# Fitting a nanobody to a YugN-like family protein

A tryptophan sits in a loop of our target, a YugN-like family protein, offering a nanobody a broad aromatic face. Nearby strands carry arginines and hydrophobic side chains, and other loops add lysines and tyrosines.

The target sequence: MYIENTGVEEVVADLSLLDEIMLKHDLVRAGQWDYERVTYDKKYVIKEGTYYLRVFGFTPDGDVDTRDAIIHLKKPVIGKHYYPHGVEYGEDEHFPEGLVKDCKATLKAVMEDLNQYIQK

The starting nanobody: QVQLQESGGGLVQPGGSLRLSCAASGSILDLIAMGWYRQAPGKQREQVATIEITGLIDYADSVKGRFTISRDNAKNTVYLQMNSLKPEDTAVYYCNARDLPDDKPRKNSWGQGTQVTVSS

Predicted structure:
């Protein structure tokens, strides 16, 4: 499930700033796949299953091993872990209303913090 | 578009081992998972192993403990180490890649397949 109209996909910011702000809101940087991408995860374990709020990002000009890397964030998604098939994000997935509401509130709080630095 | 190149299939005796490789190339920034599926004659294609960009790994129960999926952290290449092979592992093995682009539907890409034959 894409989360629309958050403004997250417009964010371009330093990796060190993103790591700090995302972690404040329980979005933890996940394992690194390569030198050009990052992933921020908030994990939900609820009676309906295991879900993730995910924000992917990339650097066109740098290496994510440096604290000065410039990250372009992508549109946020919610996914459900379906053992053994991995995480599914598709249109056919049902996401509990309370989960979706919390994910949107988390992203709103992230954007409020980020906007203080972007508008400087 | 993601392009997938598979290798490593062949003929092996029961109890033997094989290592499959799959390299992803092309437009990889939206790539979120890679994995292996297999199809035996007269059967449906089934999931074998999946690894997400976050490091999350899932295995089919029939291969758990015998097969190991891994990746090269410097490349978009995944490996399937297949140990303790049995005749029932005989199939065409397909590499799969999953994309989650911001402005496009979620997409699966497939390799052409590599034959694995386990017989004495």

Every structure and binding outcome here is a computational estimate, and none has been measured. Numbering runs sequentially along each chain, without an antibody numbering scheme.

At the start, the binder's Met34, Ile51, Ile53 and Arg71 gather around that tryptophan, target Trp33. CDR1 lies along target Arg37, CDR2 meets target Arg54 and His81, and CDR3 reaches target Tyr2, Lys74 and Glu88. Each design modifies the best so far, the incumbent, and is compared with it. Replacements are always in the binder.

## 1. Asp30→His and Leu31→Val

We begin in CDR1, where Asp30 forms a salt bridge with target Lys74 and the backbone of Leu31 hydrogen-bonds to target Arg37. The pair of replacements is computed to be favorable and becomes the incumbent.

His30 only grazes target Arg37 and Lys74, while Val31 keeps the backbone bond, which needs no particular side chain. Binder Asn73 gains a hydrogen bond to the backbone of target Gln32, and binder Ile28 loses its bond to Arg37. The loop may settle differently, but we cannot credit either replacement alone.

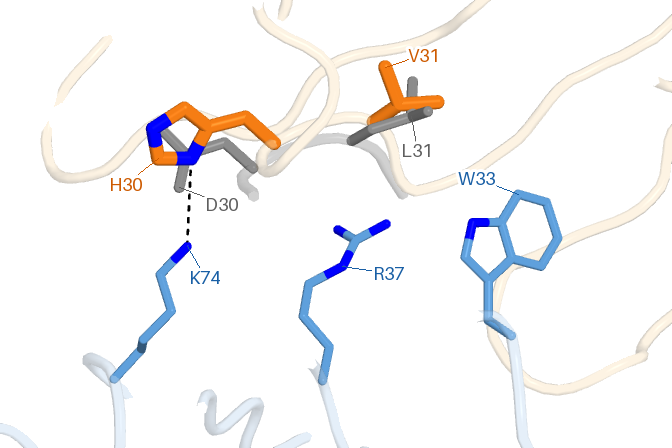
Asp30→His and Leu31→Val near target Trp33, Arg37 and Lys74, with old side chains gray, new ones orange and target residues blue. The close-ups each come from a single predicted structure, whose polar contacts are dashed; the text follows the consensus of the predictions, so the two can differ.

## 2. Glu52→Gly and Thr54→Lys

In CDR2, Glu52 makes a salt bridge with target Arg54 and both packs against and hydrogen-bonds to target Val87. Thr54 rests against target Ala30, Thr39 and Arg54, hydrogen-bonding to the arginine. This design is computed to be strongly unfavorable.

No reliable pose emerges. Removing an acid and adding a lysine beside an arginine plausibly turns attraction into repulsion, though the two effects are inseparable here.

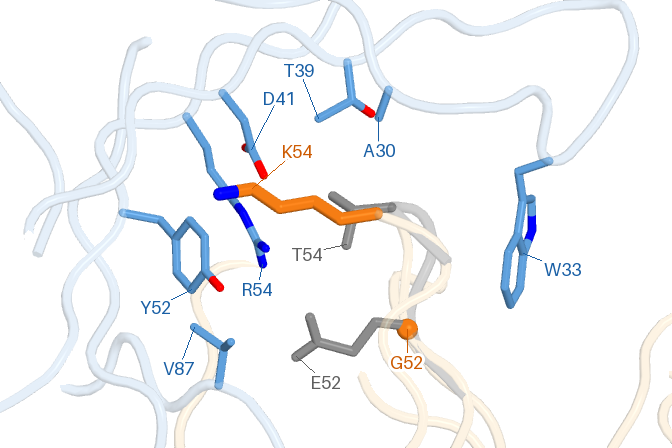
Glu52→Gly and Thr54→Lys overlaid on the incumbent's pose, near target Ala30, Thr39, Arg54 and Val87.

## 3. Glu52→Thr and Leu100→Ile

Glu52, the partner of target Arg54, now changes alongside CDR3's Leu100, which lies against target Tyr89. The computed result is very unfavorable.

The binding arrangement is too uncertain to read. Threonine is short and uncharged, so losing the salt bridge is a likely cause, although isoleucine's different branching could contribute.

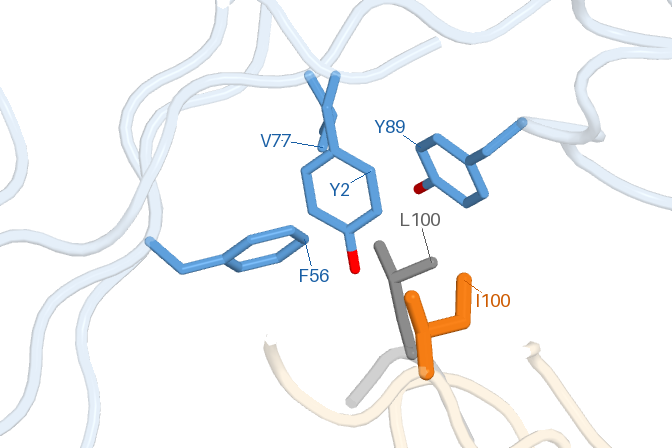
Leu100→Ile superimposed on the incumbent's pose, with target Tyr2, Phe56, Val77 and Tyr89.

## 4. Pro105→Lys

Pro105, in CDR3, has no persistent contact with the target. Lysine here is computed to be favorable, and we carry it forward.

Lys105 makes no lasting contact either, but binder Pro101 now packs against target Tyr89. Releasing proline's backbone constraint may let the loop sit better, an indirect effect that the contacts cannot confirm.

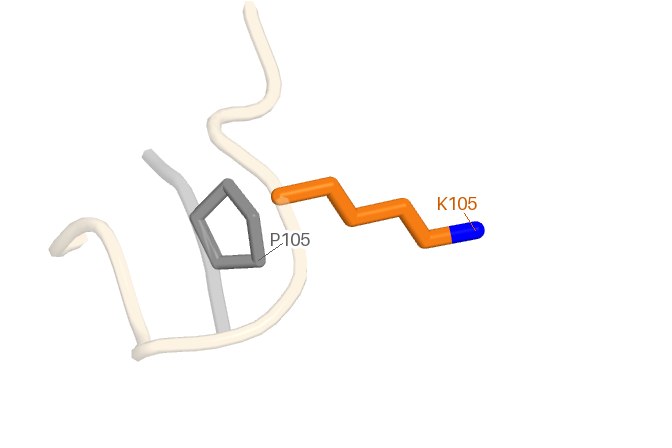
Pro105→Lys, with no target residue close enough to draw.

## 5. Ile32→Trp and Ile51→Arg

Ile32 in CDR1 nestles against target Phe56 and Tyr89, and Ile51 in CDR2 touches target Trp33. Together, the replacements are computed to be highly unfavorable.

The model finds no convincing placement. Tryptophan may crowd the aromatic patch, or arginine may bring charge into a nonpolar contact.

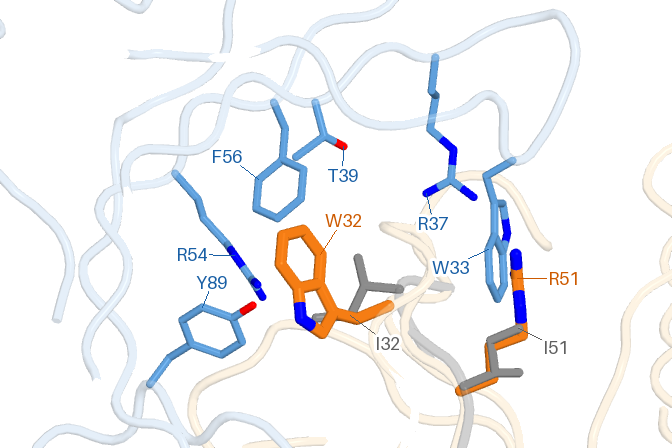
Ile32→Trp and Ile51→Arg laid onto the incumbent's pose, near target Trp33, Phe56 and Tyr89.

## 6. Thr54→Tyr

Thr54 changes alone this time, from its position among target Ala30, Thr39 and Arg54. The computed effect is large and unfavorable.

There is no dependable pose. Tyrosine retains a hydroxyl but carries it far out on a ring, so the likely problem is size, which could also have troubled lysine.

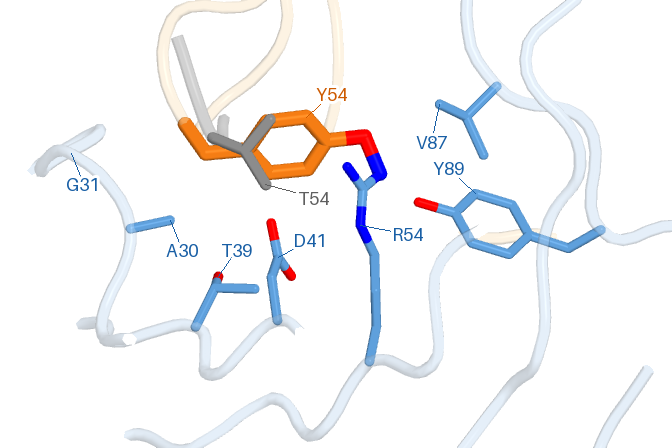
Thr54→Tyr among target Ala30, Gly31, Thr39, Asp41 and Arg54.

## 7. Leu29→Ile and Leu56→Tyr

CDR1's Leu29 leans on target Glu36 and hydrogen-bonds through its backbone to target Arg37. CDR2's Leu56 packs against target His81. The combination is computed to be markedly unfavorable.

The complex cannot be modelled with confidence. Branching nearer the backbone could disturb CDR1, or a ring could fit poorly beside the histidine.

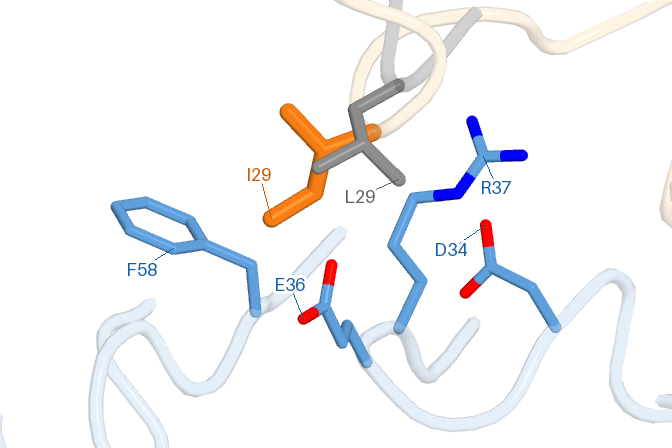
Leu29→Ile beside target Asp34, Glu36, Arg37 and Phe58.

## 8. Ile53→Val and Thr54→Ser

Each of these CDR2 residues loses one carbon. Ile53 touches target Trp33 and Phe56, while Thr54 meets target Ala30, Thr39 and Arg54. The pair is computed to be unfavorable by a wide margin.

Val53 keeps its aromatic partners. Ser54 keeps the hydrogen bond to target Arg54 but loses threonine's packing, and binder Ile51 comes away from target Trp33. New contacts elsewhere do not compensate, which suggests that filling this space matters.

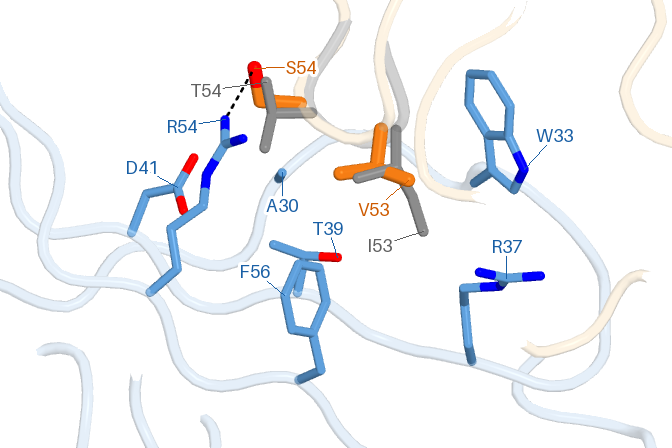
Ile53→Val and Thr54→Ser with target Ala30, Trp33, Thr39, Arg54 and Phe56.

## 9. Ile32→Val and Leu56→Lys

We return to Ile32, against target Phe56 and Tyr89, and Leu56, against target His81. Computation finds the design strongly unfavorable.

Both new residues keep those partners. However, binder Thr54 loses its hold on target Arg54, and binder Asp58 stops packing against His81. CDR2 appears to shift, though either replacement could be responsible.

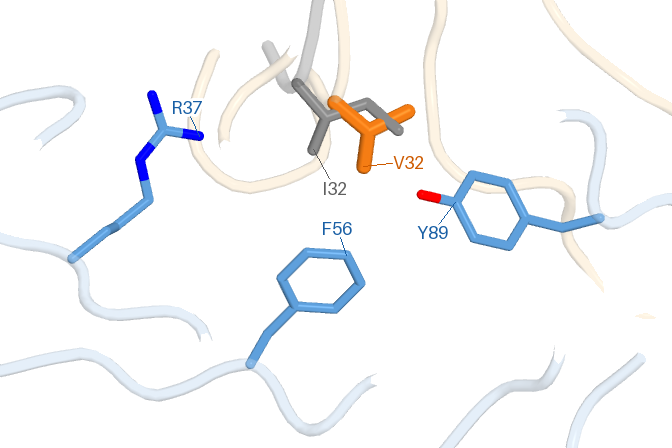
Ile32→Val next to target Arg37, Phe56 and Tyr89.

## 10. Arg106→Met

Arg106 in CDR3 forms a salt bridge with target Glu88. Its replacement is computed to be favorable, giving us a new incumbent.

Met106 packs against target Glu88 and Tyr89. Binder His30 and Asp102 gain a hydrogen bond and a salt bridge, respectively, with target Lys74, and the backbone of binder Asp103 bonds to target Tyr2. Binder Leu100 and Pro101 give up some aromatic packing. Because binder Arg98 also pairs with Glu88, a flexible nonpolar chain may be more useful here than another positive charge.

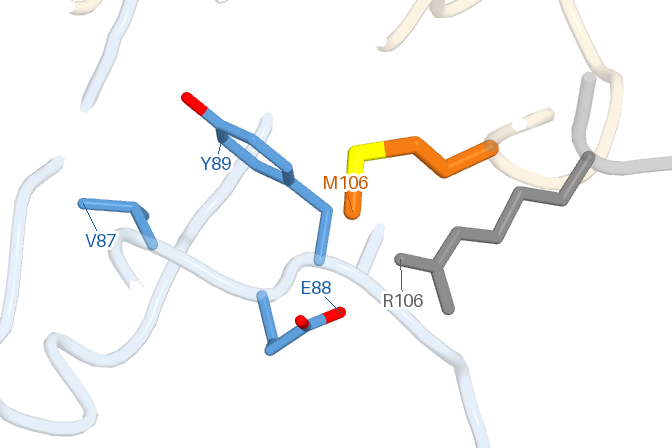
Arg106→Met alongside target Val87, Glu88 and Tyr89.

## 11. Ile28→Asp and Tyr59→Met

Both positions are peripheral: CDR1's Ile28 brushes target Arg37, and CDR2's Tyr59 skims target Tyr83 and Pro84. The computed outcome is heavily unfavorable.

Asp28 and Met59 make backbone hydrogen bonds to target Arg37 and Tyr83, respectively, while binder Leu29 leaves target Glu36. These modest changes do not explain so large a loss.

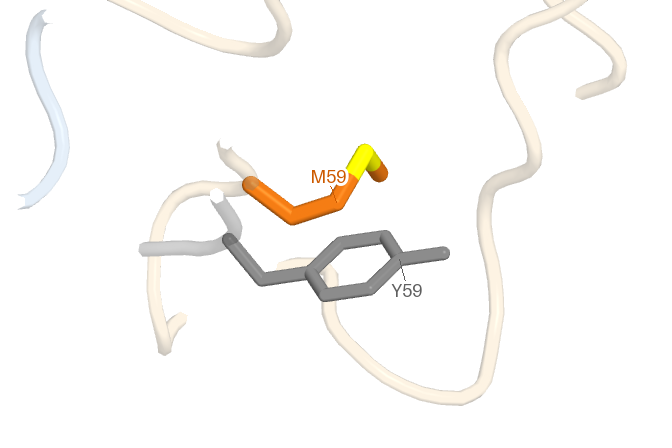
Tyr59→Met, with no target residue near enough to show.

## 12. Ile53→Thr and Leu56→Val

Within CDR2, Ile53 sits against target Trp33 and Leu56 against target His81. This pairing is computed to be very unfavorable.

Thr53 still touches the tryptophan, but Val56 hardly reaches target Tyr52 or His81. Binder Asp58 also loses its hydrogen bond to target Gly86. Shorter side chains may leave the loop poorly supported.

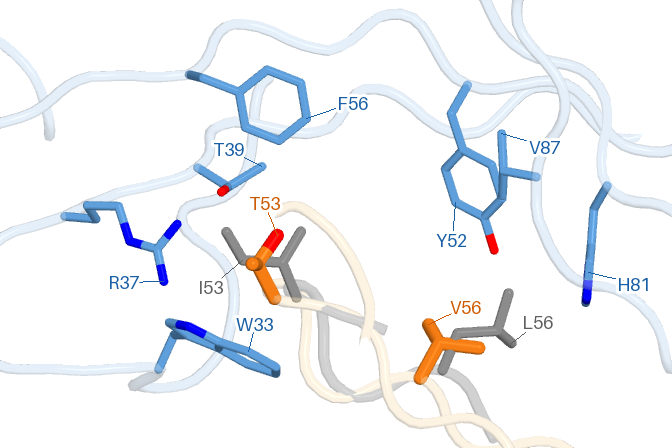
Ile53→Thr and Leu56→Val near target Trp33, Tyr52, Phe56 and His81.

## 13. Glu52→Ile

Glu52 changes by itself, from its place paired with target Arg54 and resting on target Val87. Isoleucine is computed to be strongly unfavorable.

No credible pose remains. Isoleucine could suit the valine but cannot balance the arginine's charge. Glycine and threonine share that limitation, pointing to the carboxylate as the important feature.

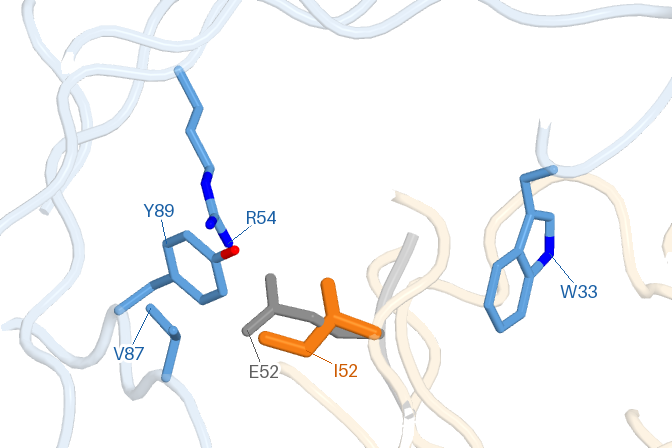
Glu52→Ile overlaid on the incumbent's pose, with target Trp33, Arg54, Val87 and Tyr89.

## 14. Ile53→Thr

Now we isolate the replacement of Ile53, the neighbor of target Trp33. Even alone, it is computed to be highly unfavorable.

Thr53 maintains the contact, while binder Leu29 moves from target Glu36 to Arg37. A smaller, more polar side chain probably covers the tryptophan less well. The valine design is consistent with a need for isoleucine's full bulk.

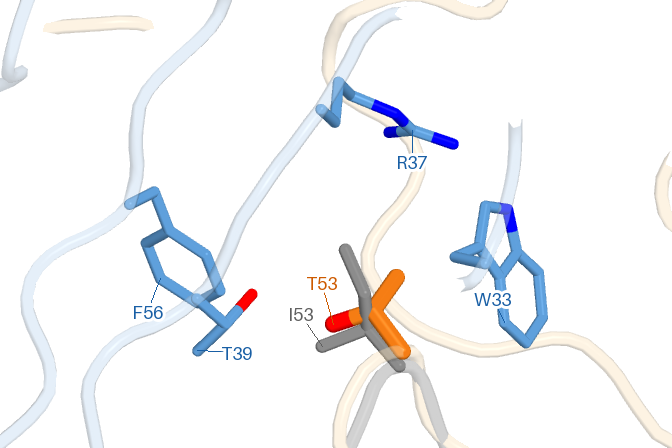
Ile53→Thr beside target Trp33, Arg37, Thr39 and Phe56.

## 15. Asp102→Ile and Asp103→Asn

These CDR3 aspartates form salt bridges with target Lys74 and Lys75, respectively. Asp103 also bonds through its backbone to target Tyr2 and lies near the like-charged target Glu4. Neutralizing both is computed to be sharply unfavorable.

Neither new residue holds a stable contact. Binder His30 loses its bond to Lys74, and binder Lys104 its bond to Tyr2. The acids probably tether the loop to the lysines, outweighing any repulsion from Glu4.

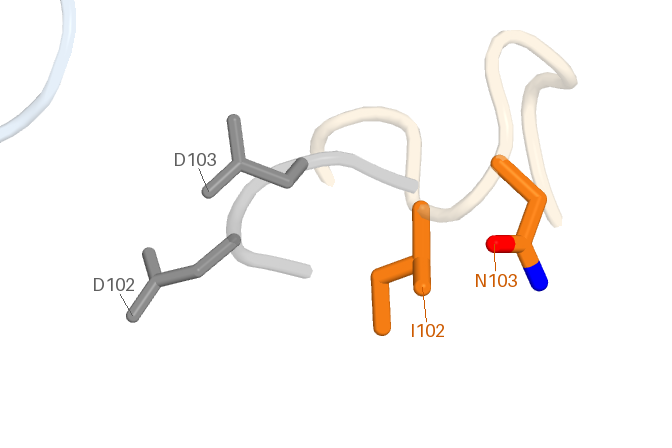
Asp102→Ile and Asp103→Asn, with the old binder laid onto the new pose and no target residue close enough to draw.

## 16. Tyr59→Leu

Tyr59 in CDR2 makes only glancing contact with target Tyr83 and Pro84. Leucine is computed to be essentially neutral, so the incumbent stays.

Leu59 hydrogen-bonds to target Tyr83 through its backbone, suggesting that the binder's ring is dispensable. That casts suspicion on Asp28 in design 11, although methionine at 59 remains untested alone.

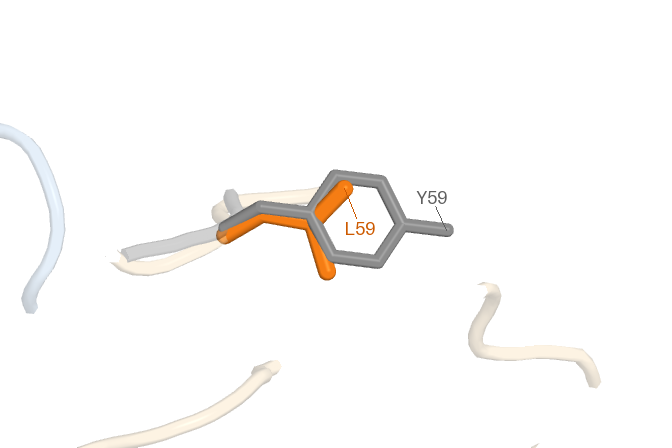
Tyr59→Leu, with no target residue within drawing range.

## What this target wants

The best design is design 10, carrying Asp30→His, Leu31→Val, Pro105→Lys and Arg106→Met. It is computed to be far more favorable than the start, with a confidently predicted interface.

Its sequence: QVQLQESGGGLVQPGGSLRLSCAASGSILHVIAMGWYRQAPGKQREQVATIEITGLIDYADSVKGRFTISRDNAKNTVYLQMNSLKPEDTAVYYCNARDLPDDKKMKNSWGQGTQVTVSS

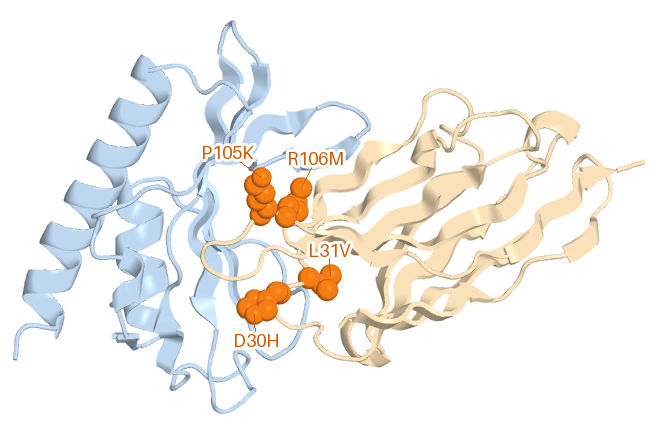
The final complex, with the target pale blue, the binder pale orange and side chains that differ from the start as orange spheres.

The predictions favor keeping the binder's CDR2 core intact: glutamate at 52 for target Arg54, a full-sized hydrophobic isoleucine at 53 for target Trp33, and a compact threonine at 54 that both packs and hydrogen-bonds. Single replacements support each choice. Binder Ile32 against target Phe56 and Tyr89, Ile51 against target Trp33, and Leu56 against target His81 also look worth keeping, though they change only in pairs.

In CDR3, the predictions favor acidic side chains at 102 and 103, tested together, facing target Lys74 and Lys75. They also prefer lysine to proline at 105, and methionine at 106 against target Glu88 and Tyr89. In CDR1, they favor His30 and Val31 as a pair.

They argue against removing the charge at binder position 52, shrinking or adding polarity at 53, putting bulk at 54, or neutralizing both CDR3 aspartates.